Redesigning a Minibinder against a DUF977 Family Protein

The target is the DUF977 family protein from Escherichia coli, possibly one domain of it. Every structure and every outcome described here is computed by a model; none has been measured in the laboratory.

Target sequence: MGAIYTEEQRERLQRHIVDLVRKNGRMTMPQLASTTYASHDSIRRYLKMLVSQGEVYVVSGKGVFLSEGVYREWLASSARKARVIRKTSTKNRVKPEHNRNRLI

Starting binder sequence: DLSEEQLELILLILLDALAENDEEGVRYMLRRIRRHSKENAEAVKNFFLRFMSNPESLAAFGFSEEQVRRFRRMFLRIFEEVELELEREESQ

The two are predicted to dock like this:
Amino acid sequence: MGAIYTEEQRERLQRHIVDLVRKNGRMTMPQLASTTYASHDSIRRYLKMLVSQGEVYVVSGKGVFLSEGVYREWLASSARKARVIRKTSTKNRVKPEHNRNRLI
Amino acid sequence: DLSEEQLELILLILLDALAENDEEGVRYMLRRIRRHSKENAEAVKNFFLRFMSNPESLAAFGFSEEQVRRFRRMFLRIFEEVELELEREESQ
Repeated sequence: MGAIYTEEQRERLQRHIVDLVRKNGRMTMPQLASTTYASHDSIRRYLKMLVSQGEVYVVSGKGVFLSEGVYREWLASSARKARVIRKTSTKNRVKPEHNRNRLI
Repeated sequence: DLSEEQLELILLILLDALAENDEEGVRYMLRRIRRHSKENAEAVKNFFLRFMSNPESLAAFGFSEEQVRRFRRMFLRIFEEVELELEREESQ
């Protein structure tokens, strides 16, 4: 499978999928299928490549996110009743750790 | 109504399937697009043909003339088959 699949084609395909996730914050498998018209098998293959490259973060049953940090923010928003433990950040911080705290 | 960005993504996925000789994958996509919108299916076909006629784009993607002829032939055949299939469904 990659012998005739050019680097340019792969990069553009990957960029489009990442942009979809970025625009929506979270994409589920049905949403990706309806947007791309691709089969679930094809979408899984593309996501596997993106995960291996660190471009997205996939959580079974929850969807595709740009990163674990974005997933954690989404999870915290969804589980508002369980936010007591999040408040201990501490960290204040912090910072929590990183990640580029100036990340915005 | 498909934006240029959506057309480009759809094209890239179709090329991936064509490069792998995945006729089922091409048919699956084209059938779903056509069921959703005949106008969108025509837009995809026109965009594909325009891409296949652009030497600069083909050179950037590294496709040989032989590959281009094979991709065009497979795409157009499946497109026509899907169109006939769905037209019969709509006639019932």

1. The first candidate carries Glu8→Asn, in helix 1 of the binder. The Glu8→Asn variant is predicted to bind the target better than the starting design. Glu8 forms a salt bridge with target Arg12 and packs against target His16; Asn8 keeps only the packing. Elsewhere, binder Gln6 gains a hydrogen bond to the backbone of target Thr35, Leu12 moves from target Gln9 onto His16, and Phe63 now packs on Gln9. The salt bridge is probably worth little here, since an uncharged side chain does well without it. Asn8 is carried forward into the parent sequence.

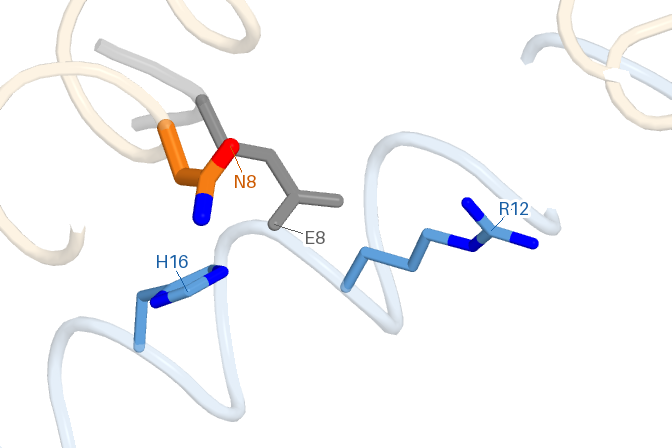
Close-up of Glu8→Asn, with the old side chain in gray, the new one in orange and target residues Arg12 and His16 in blue. Throughout, dashed lines are the polar contacts of just the one model drawn; the discussion ignores those that don't recur across predictions.

2. The next candidate carries Ile13→Thr, also in helix 1. The predicted effect of Ile13→Thr on binding is strongly negative. In the parent sequence, Ile13 packs against target Leu13, Thr36, Ala38 and Tyr46, a largely nonpolar set of neighbors. With Thr13 the model no longer settles on a reliable placement for the binder, so there are no new contacts to compare. The likely reason is that threonine is smaller and more polar than isoleucine and fills a greasy site less well. The parent sequence keeps Ile13.

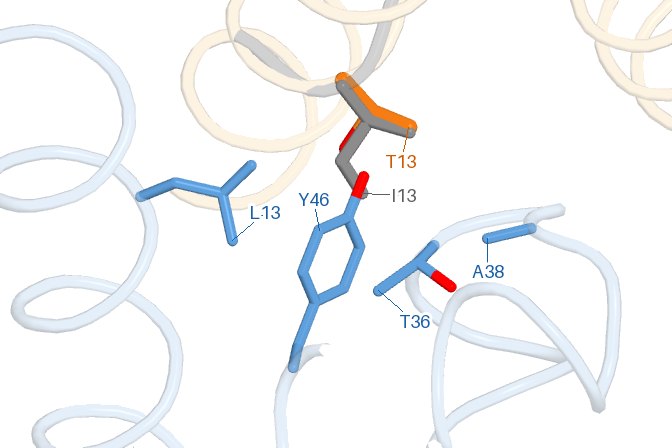
Close-up of Ile13→Thr, with the variant laid onto the parent's pose and target residues Leu13, Thr36, Ala38 and Tyr46 shown.

3. This candidate carries Arg32→Lys, in helix 2. For the Arg32→Lys variant, we'd expect binding to be much weaker than the parent sequence's. The Arg32 side chain hydrogen-bonds to the backbone of target Ala33 and Tyr37 and lies against the Tyr37 side chain. The lysine variant yields no dependable pose, so the fate of those contacts is unknown. Lysine keeps the positive charge, which suggests that charge alone is not what makes arginine acceptable here. Arg32 stays.

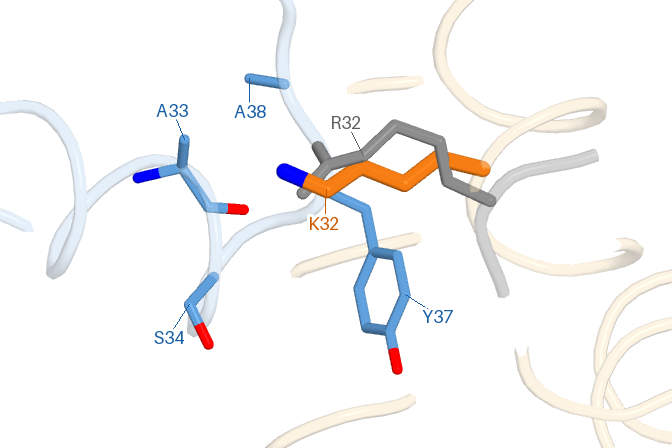
Close-up of Arg32→Lys, with target residues Ala33, Ser34, Tyr37 and Ala38.

4. This candidate carries Ala59→Arg, in helix 4. Against the target, the Ala59→Arg variant is predicted to perform better than the parent sequence. Neither Ala59 nor Arg59 makes a lasting contact with the target, and the only recorded difference is a loss: binder Phe63 no longer packs on target Gln9. The contacts therefore do not explain the gain, and it would be unsafe to credit Arg59 with any particular interaction. The change is nevertheless adopted, and the parent sequence now holds Asn8 and Arg59.

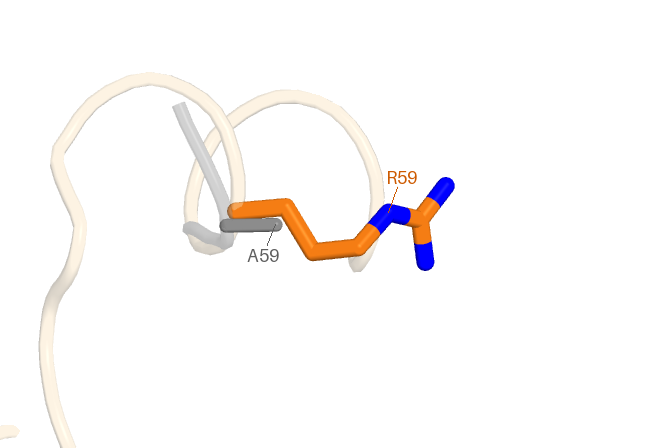
Close-up of Ala59→Arg, where no target residue is close enough to be drawn.

5. This candidate carries Leu12→Thr, in helix 1. The Leu12→Thr variant is predicted to bind the target much worse than the parent sequence does. Leu12 packs on target Arg12 and Leu13, while its backbone, rather than its side chain, hydrogen-bonds to target Gln9. With Thr12 no trustworthy pose emerges. Threonine offers less nonpolar surface than leucine, and that loss of bulk is the probable cause. The parent sequence is unchanged.

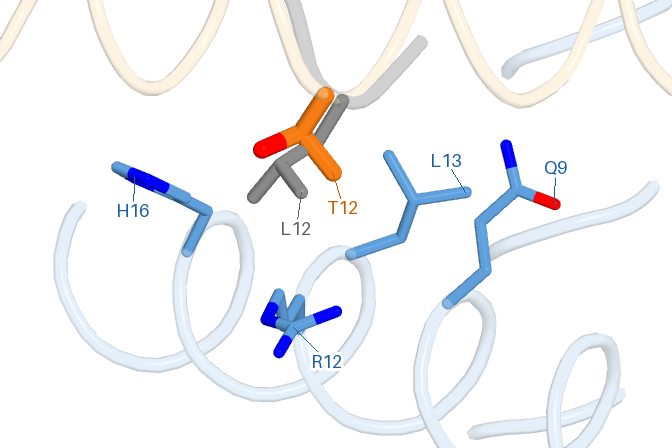
Close-up of Leu12→Thr, with target residues Gln9, Arg12, Leu13 and His16.

6. This candidate returns to helix 2 with Arg32→Glu. The predicted effect of Arg32→Glu on binding is strongly negative. Glu32 still packs on target Tyr37, but the side chain's hydrogen bonds to the backbone of Ala33 and Tyr37 are gone. Contacts elsewhere fall away too: Gln6 with the backbone of Thr35, Ile13 with Tyr46, and His36 with Tyr37. The change reverses the charge at this position, and a negative side chain may simply suit the site poorly. Arg32 remains in the parent sequence.

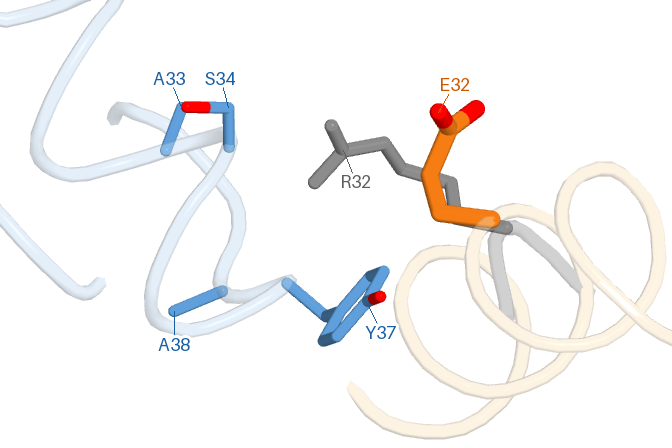
Close-up of Arg32→Glu, with target residues Ala33, Ser34, Tyr37 and Ala38.

7. This candidate carries Leu9→Gln, in helix 1. For the Leu9→Gln variant, we'd expect binding to be far weaker than the parent sequence's. Leu9 nestles against target His16, Leu20 and Thr36. Once glutamine replaces it, the model cannot place the binder with confidence. Glutamine is similar in length to leucine but polar, so the likely penalty is burying a polar group where a nonpolar one had been. Leu9 is retained.

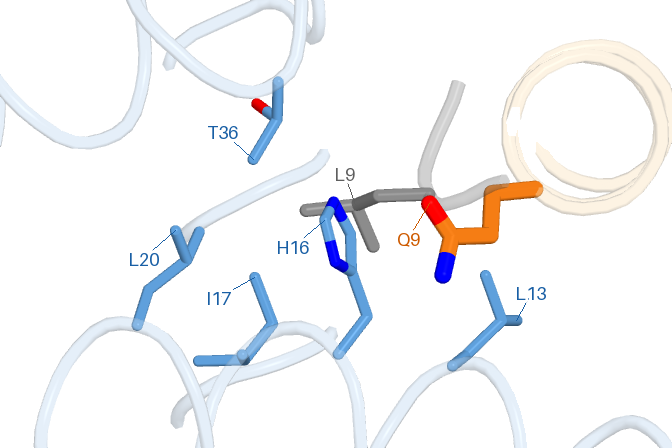
Close-up of Leu9→Gln, with target residues Leu13, His16, Ile17, Leu20 and Thr36.

8. This candidate carries Gly25→Glu, at the start of the binder's helix 2 region. Against the target, the Gly25→Glu variant is predicted to perform far better than the parent sequence. Gly25 has no side chain and makes no lasting contact. Glu25 hydrogen-bonds to the backbone of target Ser39 and to the side chains of Ser39 and Ser42, while Phe63 gives up its packing on target Tyr5. A plausible reason is that a polar side chain now meets a polar, serine-lined patch that was previously left unused. Glu25 joins Asn8 and Arg59 in the parent sequence.

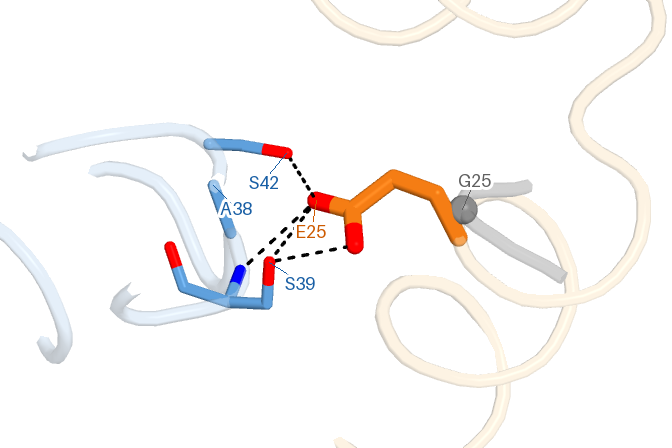
Close-up of Gly25→Glu, with target residues Ala38, Ser39 and Ser42.

9. This candidate carries Ala60→Arg, in helix 4. The Ala60→Arg variant is predicted to bind the target about as well as the parent sequence does. Ala60 makes only slight contact with target Glu8. Arg60 packs on target Arg12, and Phe63 regains contact with Tyr5. The added packing may be offset by repulsion, because two positive charges now lie close together. The change is not carried forward.

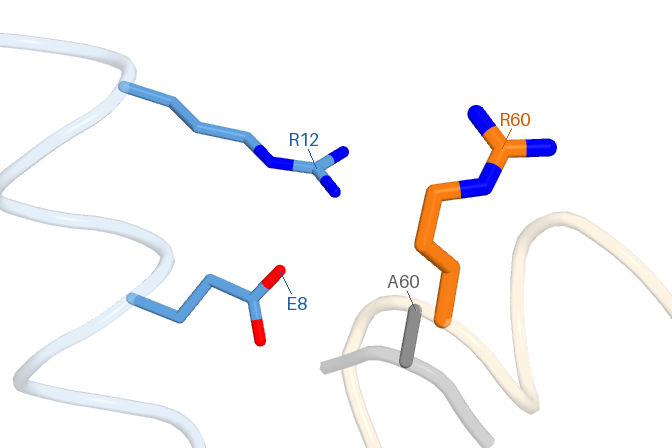
Close-up of Ala60→Arg, with target residues Glu8 and Arg12.

10. This candidate carries Glu5→Ser, near the start of helix 1. The predicted effect of Glu5→Ser on binding is neutral. Glu5 forms a salt bridge with target Lys23; the shorter, uncharged Ser5 loses it and only grazes His16. Since so little changes in the prediction, this salt bridge probably contributes little, perhaps because water competes for charged groups at an exposed edge. The parent sequence keeps Glu5.

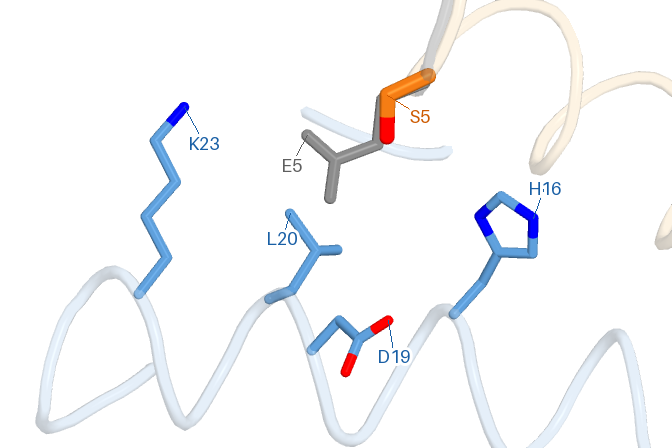
Close-up of Glu5→Ser, with target residues His16, Asp19, Leu20 and Lys23.

11. This candidate carries Phe61→Asn, in helix 4. For the Phe61→Asn variant, we'd expect binding to be on par with the parent sequence's. The backbone of Phe61 hydrogen-bonds to target Thr6, and its ring packs on Gln9 and Arg12. Asn61 loses the bond to Thr6 but hydrogen-bonds to Gln9 and Arg12 and still packs on Gln9. New polar contacts may compensate for the lost aromatic surface. Phe61 stays in place.

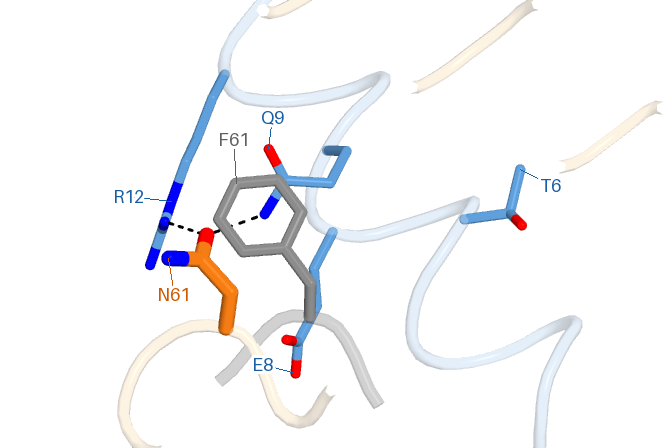
Close-up of Phe61→Asn, with target residues Thr6, Glu8, Gln9 and Arg12.

12. This candidate revisits helix 4 with Ala60→Ile. Against the target, the Ala60→Ile variant is predicted to perform on par with the parent sequence. Ala60 touches target Glu8 lightly, and Ile60 does little more, brushing Glu8 and Arg12. A larger nonpolar side chain has little to gain beside two charged residues, which fits the flat result. Ala60 is kept.

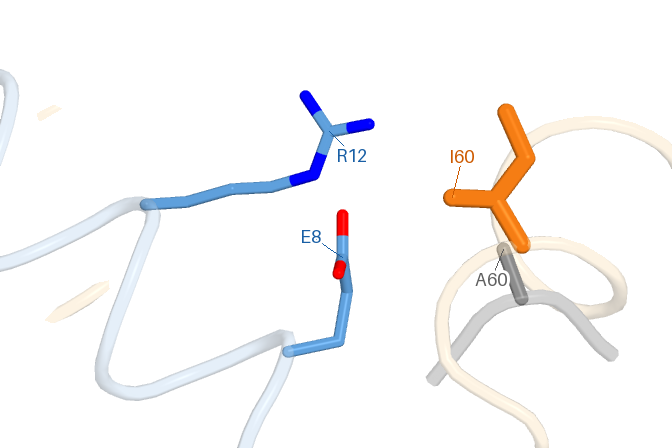
Close-up of Ala60→Ile, with target residues Glu8 and Arg12.

13. This candidate carries Arg32→Trp, in helix 2. The Arg32→Trp variant is predicted to bind the target far worse than the parent sequence does. Arg32 now hydrogen-bonds to the backbone of target Ala33, Tyr37 and Ala38 and packs on Tyr37. Trp32 packs on Ser34 and Tyr37 without those hydrogen bonds, and the whole binder shifts. Gln6 loses its contacts with Thr35, and Ile10 its packing on Thr36. Tryptophan's bulk may be what forces the shift. The parent sequence is unaltered.

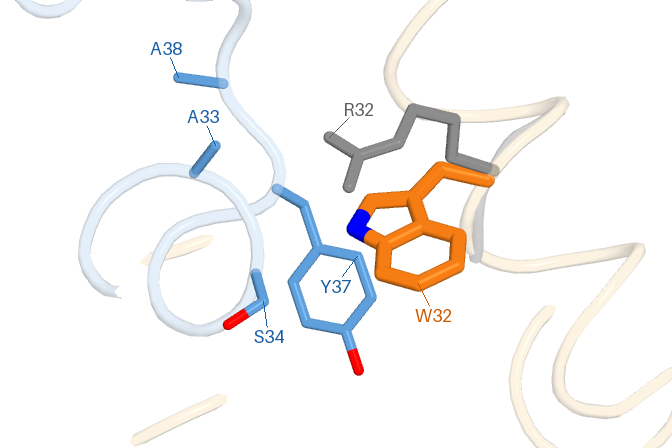
Close-up of Arg32→Trp, with target residues Ala33, Ser34, Tyr37 and Ala38.

14. This candidate carries His36→Asp, farther along helix 2. The predicted effect of His36→Asp on binding is neutral. His36 hydrogen-bonds to target Tyr37 and packs against it, and Asp36 does both as well. The two side chains differ in shape and charge, but both are polar enough to bond with the tyrosine, which probably accounts for the similarity. His36 remains.

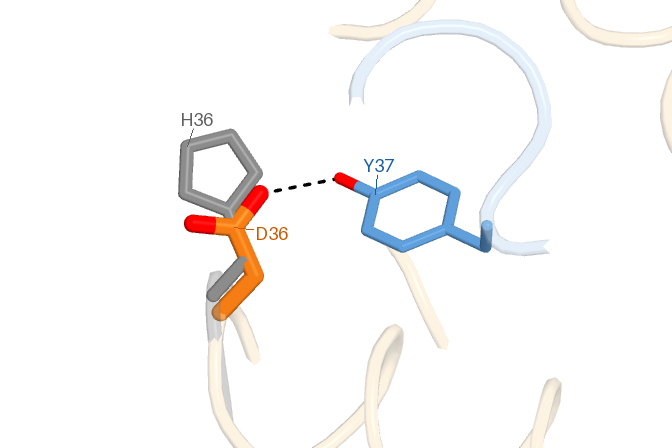
Close-up of His36→Asp, with target residue Tyr37.

15. This candidate carries Leu15→Asn, in helix 1. For the Leu15→Asn variant, we'd expect binding to be on par with the parent sequence's. Leu15 has only marginal contact with target Gln9, and Asn15 has equally marginal contact with Tyr5, while Phe63 comes to pack on Gln9. A side chain at the margin of the interface has little influence, so exchanging a nonpolar one for a polar one costs little. The parent sequence retains Leu15.

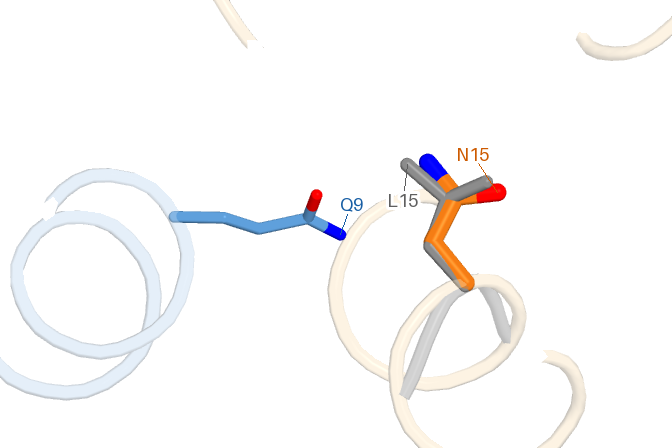
Close-up of Leu15→Asn, with target residue Gln9.

16. This candidate revisits position 8 of helix 1 with Asn8→Gln. Against the target, the Asn8→Gln variant is predicted to perform on par with the parent sequence. Asn8 now makes only faint contact with target His16, whereas the longer Gln8 packs on it. Both side chains are uncharged amides, so their similar chemistry may matter more than the modest difference in reach. Asn8 is kept.

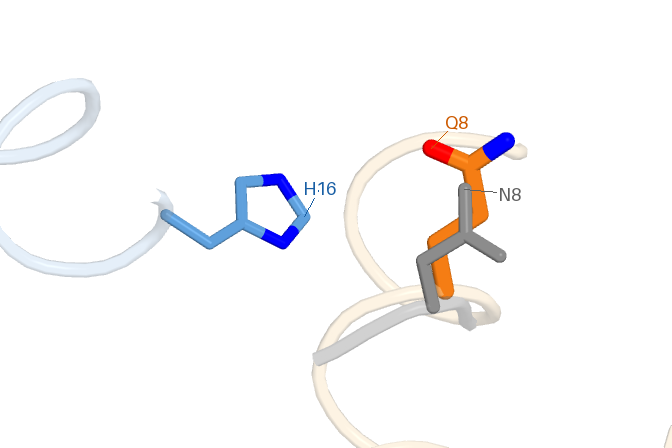
Close-up of Asn8→Gln, with target residue His16.

17. This candidate carries Arg32→Gly, in helix 2. The Arg32→Gly variant is predicted to bind the target about as well as the parent sequence does. Gly32 has no side chain, so the hydrogen bonds to the backbone of Ala33, Tyr37 and Ala38 disappear, leaving only a trace of contact with Tyr37. The contacts alone would not predict this result. It implies that losing arginine's interactions cannot by itself explain the poor predictions for lysine, glutamate and tryptophan. Arg32 stays in the parent sequence.

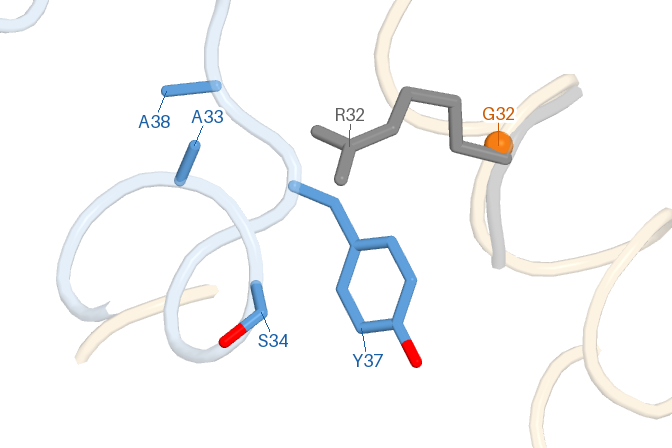
Close-up of Arg32→Gly, with target residues Ala33, Ser34, Tyr37 and Ala38.

18. This candidate carries Gln67→Val, in helix 5. The predicted effect of Gln67→Val on binding is neutral. Gln67 makes no lasting contact with the target, while Val67 packs on target Ile4. The pairing is chemically sensible, nonpolar against nonpolar, but one small contact at the periphery probably adds too little to register. Gln67 is retained.

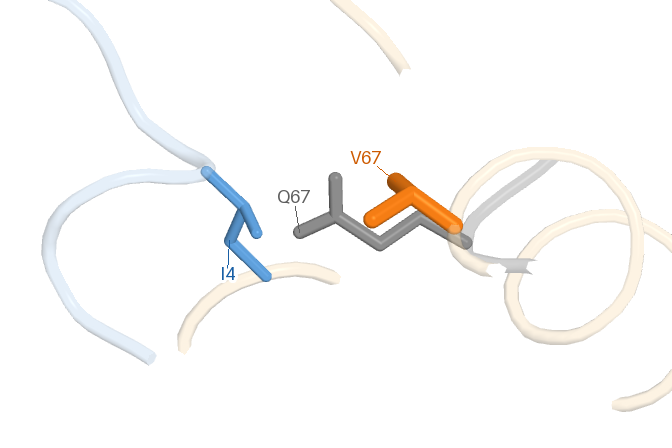
Close-up of Gln67→Val, with target residue Ile4.

19. This candidate carries Arg32→Ile, in helix 2. For the Arg32→Ile variant, we'd expect binding to be far weaker than the parent sequence's. Ile32 keeps the packing on target Tyr37 but cannot replace the hydrogen bonds to the backbone of Ala33, Tyr37 and Ala38. Phe63 gains contact with Tyr5, while Gln6 loses its packing on Thr35 and His36 its hydrogen bond to Tyr37. A nonpolar side chain probably leaves polar backbone groups unsatisfied, though glycine's neutral result shows that this cannot be the full account. The parent sequence stands.

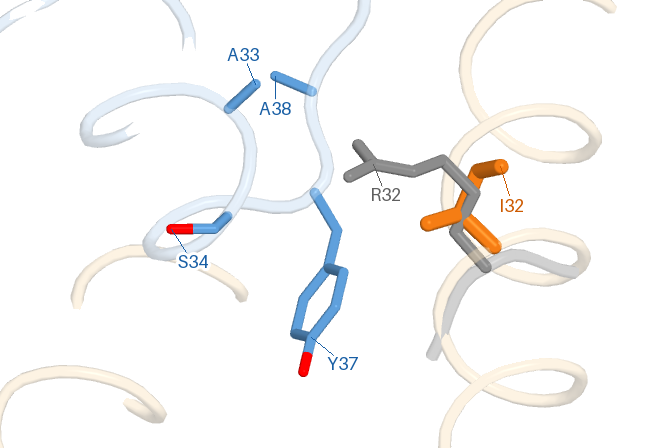
Close-up of Arg32→Ile, with target residues Ala33, Ser34, Tyr37 and Ala38.

The best design overall is thus the parent sequence with Asn8, Glu25 and Arg59, and it is predicted to bind far better than the starting design.

Final binder sequence: DLSEEQLNLILLILLDALAENDEEEVRYMLRRIRRHSKENAEAVKNFFLRFMSNPESLRAFGFSEEQVRRFRRMFLRIFEEVELELEREESQ

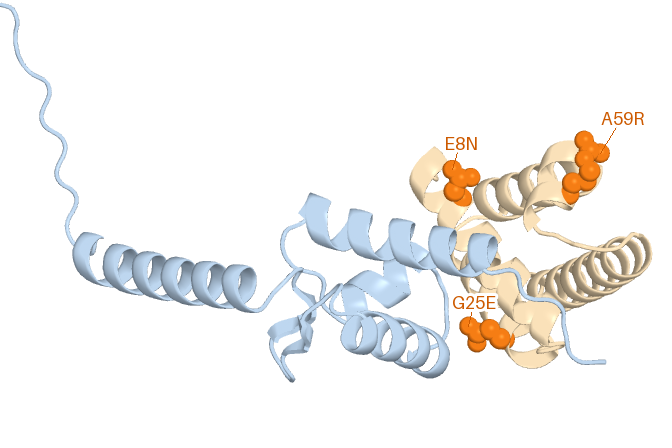
The whole final complex, with the target in pale blue, the binder in pale orange and the side chains that differ from the start as orange spheres.

What the predictions favor on this target is, first, a nonpolar ridge along helix 1 of the binder. Leu9, Leu12 and Ile13 face target residues that include Leu13, His16, Leu20, Thr36, Ala38 and Tyr46. Each position was tried with one more polar replacement, and each time the prediction fell sharply. Large aliphatic side chains are the safe choice there, and threonine or glutamine is best avoided.

Second, the predictions favor a polar side chain reaching target Ser39 and Ser42. Glutamate at position 25 does this, and it gives the largest single predicted gain.

Position 32, beside target Tyr37, calls for caution. Arginine is the best choice kept so far and glycine appears comparable, but lysine, glutamate, tryptophan and isoleucine are all predicted to be much worse. The side chain's contacts do not fully explain that pattern.

Other positions are more forgiving. Position 8 favors an uncharged amide over glutamate, with asparagine and glutamine about equal. The salt bridge from Glu5 to target Lys23 seems dispensable, and positions 15, 36, 60, 61 and 67 tolerate the changes tried. Arginine at position 59 is favored for reasons the contacts do not reveal, so it is better treated as an observation than as a rule.